# Design review: a minibinder for an AbiEii/AbiGii family toxin

An exposed loop tryptophan, set among charged side chains, marks this site on the target, a nucleotidyl transferase of the AbiEii/AbiGii toxin family from Bacteroidota. All structures and effects here come from computing and scoring interfaces, and none from experiment.

Target sequence: MNYRNIVRIKVIANALAEINHHVVFVGGAVVDLYCDDPARSESRPTDDIDVVVEIINRGAFANLEEKLRSIGFEPDRDSEVICRYKYHDIVVDIMPTKGEILGFTNPWYEEGVSHTEHIHLENQAPIKIFEVAYFLASKIEALKSERHGKDFRWNSDFEDIIYLFDNRTTILPDLLQSEFSVKKYLKQEIGQLVRRPFIDEEITACLDYSNQTKRKQRIFELWLQFLH

Starting binder, 87 residues: MRPLPPEDKKEAKKMLKKIKKDKEARDYIKKKFRKQGVPEEIIDDVFDSIENNSEEETLEHIKKKYGLLIRFLRKAYRDFKRWKKRQ

The predicted pose of the binder on its target:
């Protein structure tokens, strides 16, 4: 378990407590929360926390921005990412589900906020994360939006996808039991991953050195099983 | 191993330069590699190159002999920076 990511999530969850039921934690910082192998290596460290907030119109978004400022979130003036804030020393991206998203709207956020799980962290009110199929779909969309994403060996979103498949023992039944819309999308996208000419090298690049050949083969077999 | 894209190559060189200058980083990364089962002769070869060769030469050396080991080096250096920040 990546203890450092958990501490940051708790800080942000406490800061957003008044709107907690509208808040879903997403992105690389939460990937470890989906994983159940007790012997797993730590997930990659992240510098930021990603949050989706359920927003139904432009007026609600303006109210969110005002609330965030009153709580102590400050827009990160050193970043060209408009949804990026600082809370103390934590960089946090706060993304609405709808509206005019600043060129990187994830199409799975809106449906995903209706398909969430509560995670009980020690000494913390429960937080929400997407059901795993929506997390994976949102990661694949992020992977596809990268300008240099044609080579996945150095890609953080792909690293998180592989970490999930490597360390969640229930991943296959979870995806098979997911809603038809997201399952159809995942079959299309994983089908494309399987057909990438250098996919073996890309998977291997995301695994730890030990046992990487066996773990790569297991992941590829999970993908093939899902596609059948 | 296929060549890295230009931006990734630039990032890798910048990282190698920082590792070259920071003995604590080198010691941390060596311990991490041992824990992951990287053979000692590979560790010695890689770090001898880091300390004694240019970043370009080291990157080419690792790519040619050890393929994706540059990726594991990046992961270990990221872990070091996080560990160092907590001290």
């Amino acid at each position: 378990m990546n203890y450092r990511n958990i501490v940051r999530i708790k800080v942000i969850a406490n800061a957003l407590a008044e709107i907690n039921h509208h808040v879903v934690f997403v992105g690389g910082a939460v990937v470890d929360l989906y994983c159940d192998d007790p012997a797993r290596s730590e997930s990659r460290p992240t510098d930021d926390i990603d949050v989706v907030v359920e927003i139904i119109n432009r007026g609600a978004f303006a109210n969110l921005e005002e609330k965030l400022r009153s709580i102590g979130f400050e827009p990160d003036r050193d970043s060209e990412v408009i949804c990026r804030y600082k809370y103390h020393d934590i960089v946090v991206d706060i993304m609405p589900t709808k509206g005019e998203i600043l060129g990187f709207t994830n199409p799975w956020y809106e449906e995903g906020v209706s398909h969430t799980e509560h995670i009980h962290l020690e000494n913390q009110a429960p937080i929400k994360i997407f059901e795993v199929a929506y997390f994976l779909a949102s990661k694949i969309e992020a992977l596809k939006s990268e300008r240099h994403g044609k080579d996945f060996r150095w890609n953080s979103d792909f690293e998180d996808i592989i970490y999930l498949f490597d360390n969640r023992t229930t991943i296959l039944p979870d995806l098979l039991q997911s809603e038809f819309s997201v399952k159809k999308y995942l079959k299309q996208e994983i089908g494309q991953l399987v057909r990438r000419p250098f996919i073996d090298e890309e998977i291997t690049a995301c695994l730890d050195y030990s046992n990487q050949t066996k773990r790569k083969q297991r992941i590829f077999e999970l993908w093939l099983q899902f596609l059948h | 191993m296929r060549p890295l894209p230009p931006e990734d190559k630039k990032e890798a060189k910048k990282m190698l330069k920082k590792i070259k200058k920071d003995k604590e980083a080198r010691d941390y990364i060596k311990k991490k590699f041992r824990k992951q089962g990287v053979p000692e002769e590979i560790i010695d070869d890689v770090f001898d190159s880091i300390e004694n060769n240019s970043e370009e030469e080291t990157l080419e050396h690792i790519k040619k002999k050890y393929g994706l080991l540059i990726r594991f080096l990046r992961k270990a250096y990221r872990d070091f920076k996080r560990w160092k920040k907590r001290q």

Each design makes substitutions in the reference, the best binder so far, and is compared with it. The starting binder is the first reference.

## The N-terminal loop and helix 5

Design 1 combines p.Pro3His and p.Ala12Val. Binder Pro3 makes a backbone hydrogen bond to target Arg153, while Ala12, in helix 1, rests against the target's tryptophan, Trp154. The pair scores below the reference. No reliable pose emerges; a looser loop or crowding beside the tryptophan could be responsible.

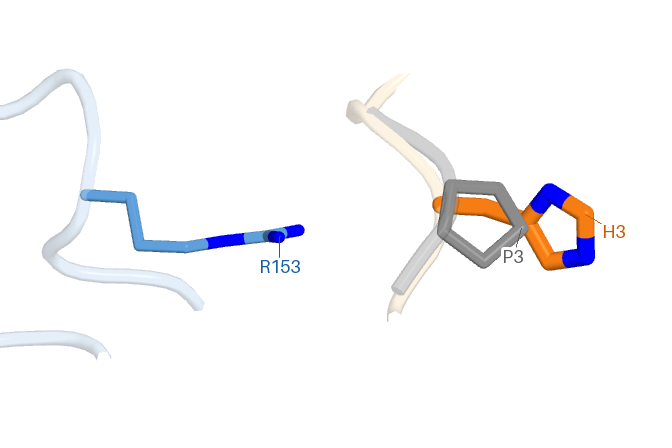
The p.Pro3His substitution, overlaid on the reference pose near target Arg153, with the old side chain gray, the new one orange and the target blue. Throughout, dashed lines are the polar contacts of just the one model drawn; only those that persist from model to model count as bonds in the text.

Design 2 carries p.Arg2Tyr. Binder Arg2 forms salt bridges with target Asp151, Glu201 and Glu202 and lies against Phe198 and the like-charged Arg153, to which it also makes a backbone hydrogen bond. The substitution is expected to reduce affinity. Tyrosine's contacts are uncertain, but a neutral ring cannot replace the salt bridges, which probably explains the loss.

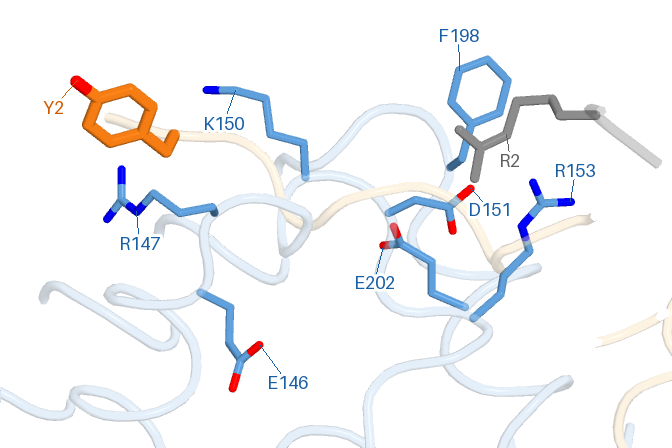
The p.Arg2Tyr substitution on the reference pose, with target residues including Asp151, Arg153, Phe198 and Glu202.

Design 3 makes p.Leu68Ser and p.Asp79Thr in helix 5. Leu68 sits against target Thr204 and Ala205, whereas Asp79 only grazes target Pro45. This design scores below the reference and cannot be placed reliably. Losing leucine's nonpolar contact is a plausible cause, though the substitutions are not separated.

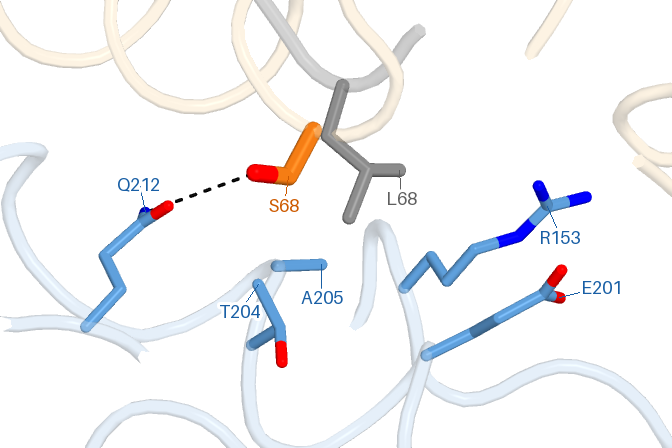
The p.Leu68Ser substitution, with target residues including Glu201, Thr204 and Ala205.

In design 4, p.Arg74Gly replaces a helix 5 arginine that lies along target Trp154 and hydrogen-bonds to its backbone. Reduced affinity is expected. The pose is unresolved, but glycine presumably gives up those interactions and may also weaken the helix.

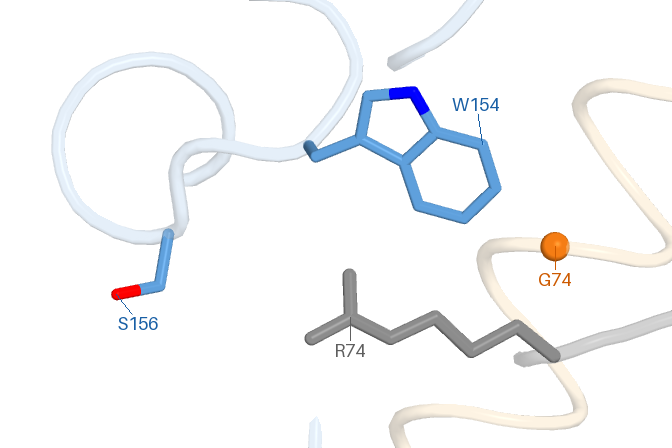
The p.Arg74Gly substitution beside target Trp154 and Ser156.

Design 5 pairs p.Arg2Lys with p.Pro3Tyr, changing both the arginine that reaches target Asp151, Glu201 and Glu202 and the proline whose backbone bonds to target Arg153. It scores below the reference, with no dependable model of the complex. Lysine keeps the charge, so the cost may lie in losing arginine's broad hydrogen-bonding group, proline's rigidity, or both.

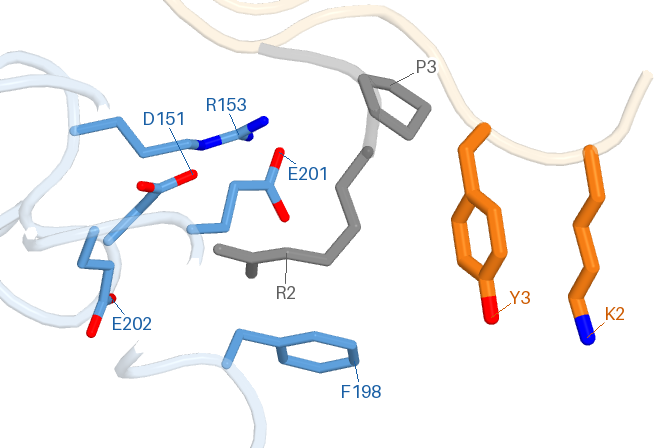
The p.Arg2Lys and p.Pro3Tyr substitutions on the reference pose, near target Asp151, Arg153, Phe198, Glu201 and Glu202.

Design 6 introduces p.Met1Asp and p.Phe72Met. Met1 brushes target Arg153 and Glu201, and Phe72, in helix 5, contacts target Asp208, Tyr209 and Gln212. Together the substitutions are expected to reduce affinity. Their contacts are unknown; repulsion from Glu201 and lost aromatic packing are both possible causes.

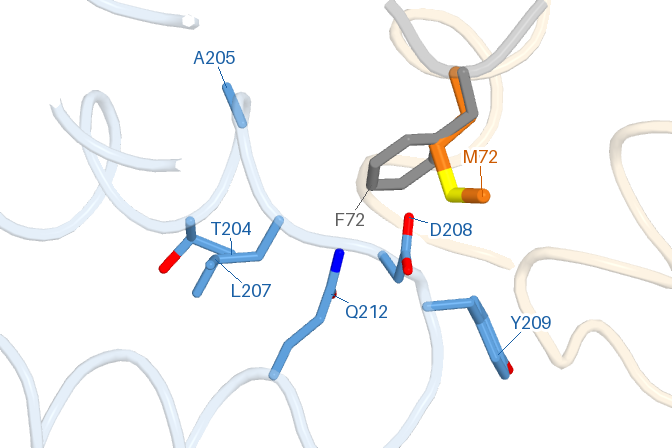
The p.Phe72Met substitution, with target residues including Asp208, Tyr209 and Gln212.

Design 7 makes p.Arg2Leu, at the arginine lying between target Phe198 and the nearby acids. The result scores below the reference and has no trustworthy pose. Taken with tyrosine, leucine suggests that hydrophobic contact cannot stand in for arginine's charge pairing.

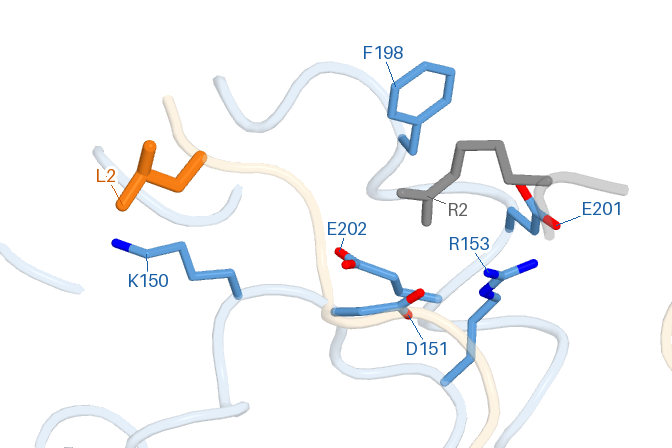
The p.Arg2Leu substitution on the reference pose, with target residues including Asp151, Phe198, Glu201 and Glu202.

## Helix 1, the central loop and the C-terminal end

In design 8, p.Glu7Ala replaces a helix 1 glutamate that only just reaches target His148. It scores below the reference. No firm pose is available, and so marginal a contact does not explain the result.

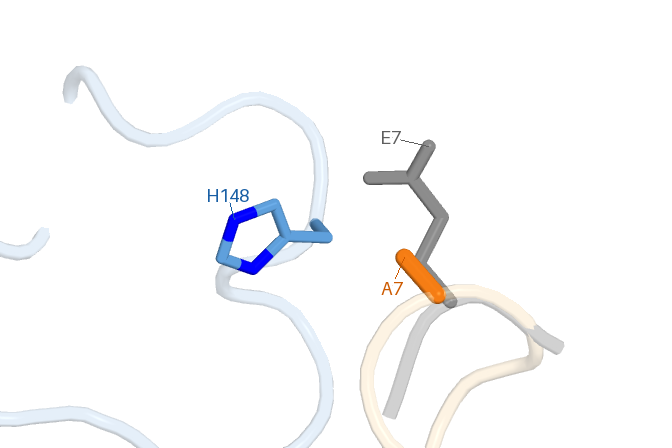
The p.Glu7Ala substitution on the reference pose, near target His148.

Design 9 combines p.Gly37Arg, in a loop skimming target Tyr209, with p.Leu68Arg, at the leucine facing target Thr204 and Ala205. The combination is expected to reduce affinity. Neither arginine can be positioned with confidence. As in design 3, a polar replacement may suit Leu68's patch poorly, but the second substitution clouds the inference.

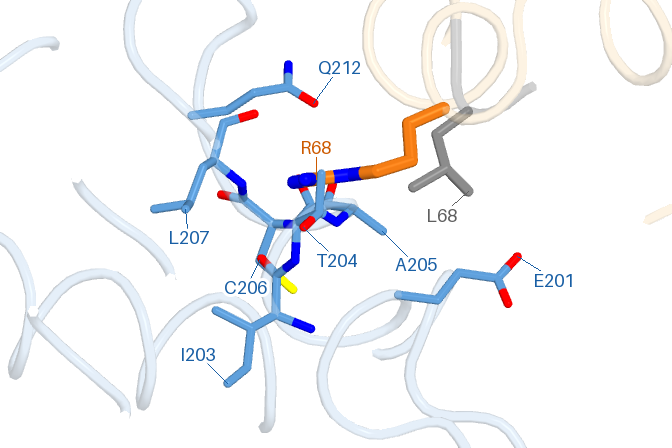
The p.Leu68Arg substitution on the reference pose, with target residues including Glu201, Thr204 and Ala205.

Design 10 carries p.Leu4Tyr and p.Arg82Lys. Binder Leu4 touches target Trp154. Arg82, late in helix 5, pairs with target Asp47, bonds to the Thr46 backbone and contacts Pro45, but lies close to the target's positive Arg4 and Arg8. The design scores below the reference, and its pose is uncertain. Tyrosine may be too bulky, while lysine would retain any repulsion.

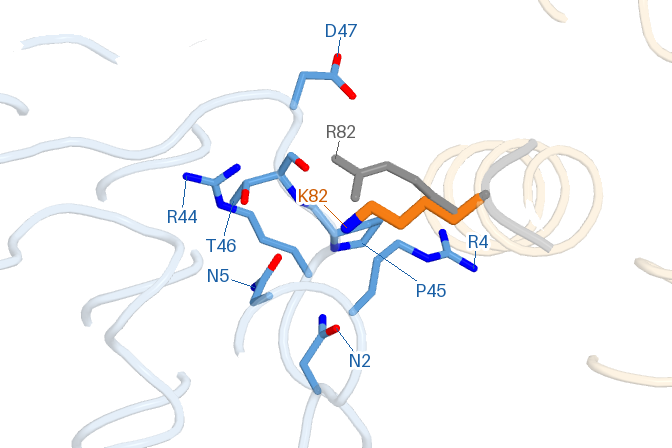
The p.Arg82Lys substitution on the reference pose, with target residues including Arg4, Pro45, Thr46 and Asp47.

Design 11 makes p.Asp8Ile and p.Arg86Asp. Asp8, in helix 1, lies against target Trp154, and Arg86, at the end of helix 5, meets the like-charged target Arg4. This design scores far above the reference and takes its place. Ile8 now contacts Trp154, and Asp86 forms a salt bridge with Arg4. Elsewhere, binder Arg2 gains a backbone hydrogen bond to target Glu201, binder Gln36 reaches target Asp208, and binder Leu4 slips from the tryptophan. A nonpolar neighbour for the ring and a repulsion turned into attraction could each contribute.

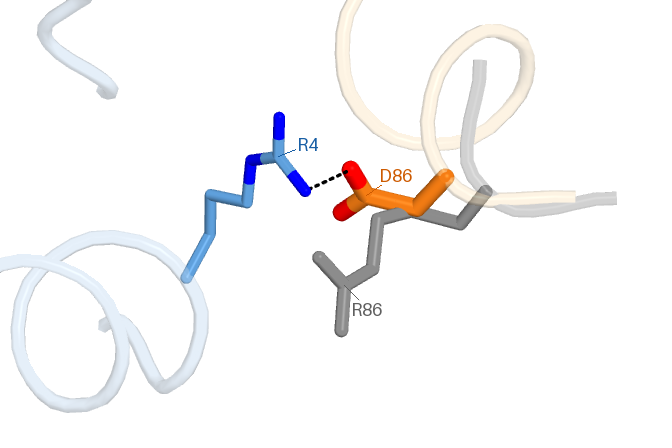
The p.Arg86Asp substitution beside target Arg4.

## Around the target's Tyr209 and Trp154 loops

Design 12 combines p.Phe72Asn and p.Lys85Met. In the current reference, Phe72 rests on target Asp208 and Tyr209, and Lys85 forms a salt bridge with target Asp47. The pair scores about level with the reference and is not kept. Asn72 hydrogen-bonds to the backbone of target Leu207, while Met85 finds no lasting partner. Binder Leu4, Lys32 and Gln36 gain contacts with target Trp154, Glu42 and Ser210, respectively, and binder Glu11 loses its hydrogen bond to Trp154. Gains and losses may cancel.

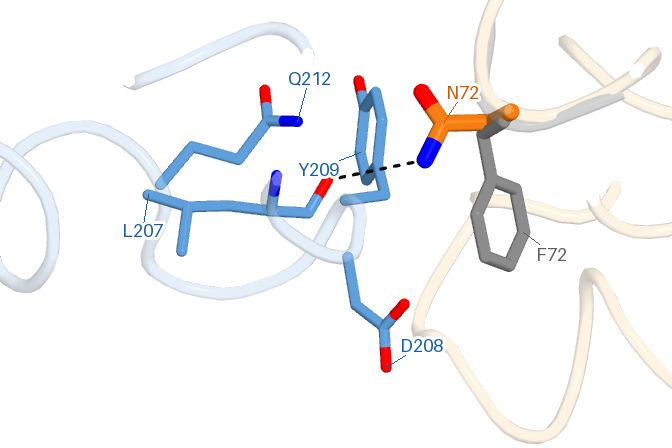
The p.Phe72Asn substitution among target Leu207, Asp208, Tyr209 and Gln212.

Design 13 introduces p.Leu4Gln and p.Ile8Ser. Leu4 now only grazes target Arg153 and Trp154, whereas Ile8 sits against the tryptophan. A large reduction in affinity is expected, and no convincing pose emerges. Although neither design isolates position 8, this result and design 11 both fit a preference for a hydrophobic side chain there.

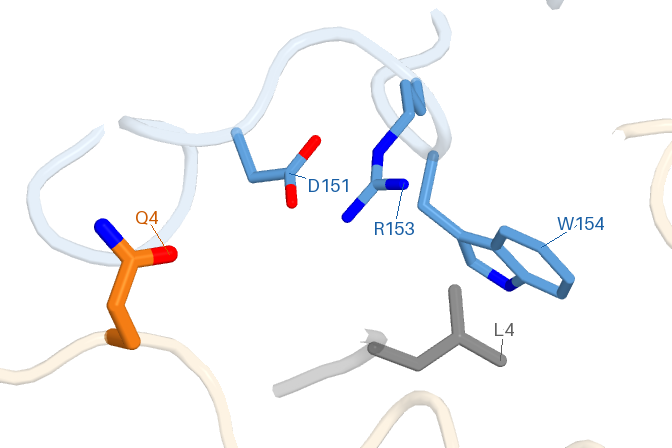
The p.Leu4Gln substitution on the reference pose, near target Asp151, Arg153 and Trp154.

Design 14 makes p.Gly37Leu alone, at the loop glycine on the fringe of target Tyr209. Predicted affinity is essentially unchanged, and the reference stands. Leucine makes equally little contact, suggesting that this position is peripheral.

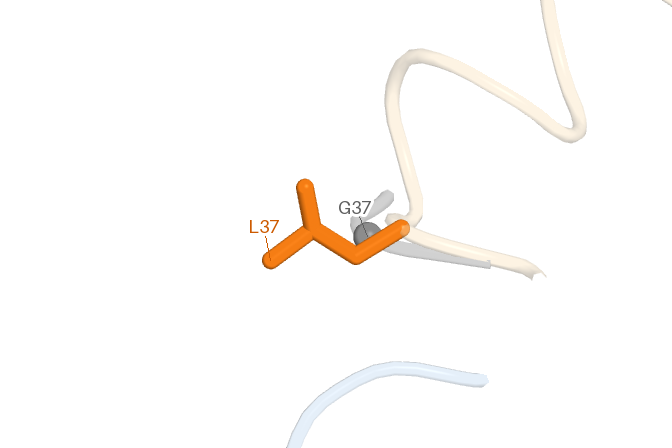
The p.Gly37Leu substitution, with no target residue near enough to draw.

## The binding faces of helices 1 and 5

Design 15 pairs p.Glu11Lys with p.Arg82Ala. Glu11 touches and hydrogen-bonds to target Trp154; Arg82 still engages target Thr46 and Asp47 while close to Arg4 and Arg8. The pair is expected to enhance affinity greatly, and this design becomes the reference. Lys11 has no stable target contact, and Ala82 fits against target Arg4 and Pro45. Binder Leu4 returns to Trp154, while binder Arg2 loses its salt bridge to target Asp151. Relief of repulsion or crowding at position 82 may outweigh the lost polar bonds, a benefit lysine would hardly offer in design 10. A contribution from Lys11 cannot be excluded.

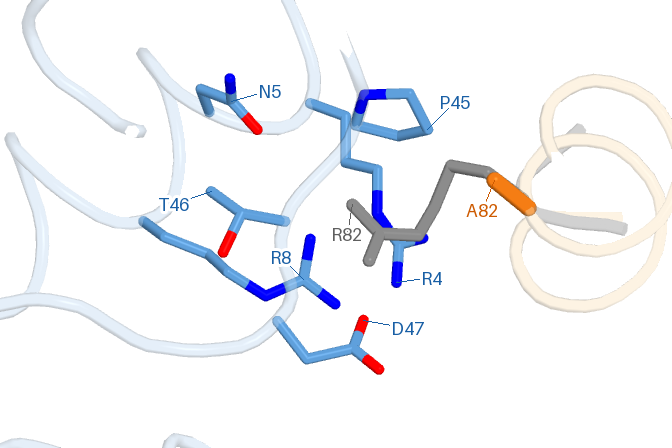
The p.Arg82Ala substitution, with target residues including Arg4, Arg8, Pro45 and Asp47.

In design 16, p.Arg71Phe replaces a helix 5 arginine that contacts target Trp154 and Ala205, bonds to the Arg153 backbone and forms a salt bridge with Glu159. It scores above the reference and is carried forward. Phe71 nestles against target Arg153, Trp154 and Ala205, while binder Arg74 and Lys75 take up salt bridges with Glu159. Trp154 gains binder Ala12 as a neighbour but loses Leu4 and Ile70, and binder Leu68 leaves Ala205. The ring probably suits this partly nonpolar niche, with adjacent basic residues taking over the charge pairing.

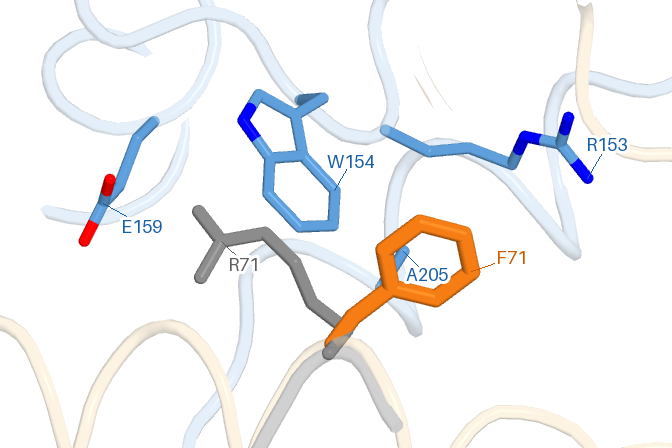
The p.Arg71Phe substitution among target Arg153, Trp154, Glu159 and Ala205.

## The whole interface

Design 16 is the best overall and scores far above the start, with a confidently predicted interface. It carries p.Asp8Ile, p.Glu11Lys, p.Arg71Phe, p.Arg82Ala and p.Arg86Asp.

Final sequence: MRPLPPEIKKKAKKMLKKIKKDKEARDYIKKKFRKQGVPEEIIDDVFDSIENNSEEETLEHIKKKYGLLIFFLRKAYRDFKAWKKDQ

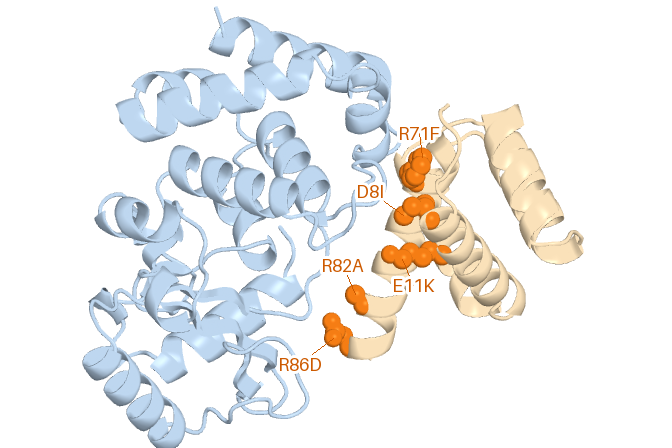
The final complex, with the target pale blue, the binder pale orange and side chains that differ from the start as orange spheres.

The predictions favor nonpolar side chains around target Trp154, supplied by binder Ile8, Phe71 and the small Ala12, with Arg74 alongside. They also favor positive charge facing the target's acids: binder Arg2 for Glu201 and Glu202, and binder Arg74, Lys75 and Arg78 for Glu159. Near target Arg4 and Arg8 the preference appears to reverse, toward a small neutral residue at binder position 82 and an acid at 86, although that evidence comes from paired substitutions.

Binder Leu68 seems best left nonpolar. Binder Val38, Pro39, Leu69 and Phe72 cover target Tyr209, though asparagine is tolerated at position 72 in one paired design. The predictions argue against replacing binder Arg2 or Pro3, trimming Arg74 or Glu7, making position 8 polar, or placing positive charge at positions 82 and 86.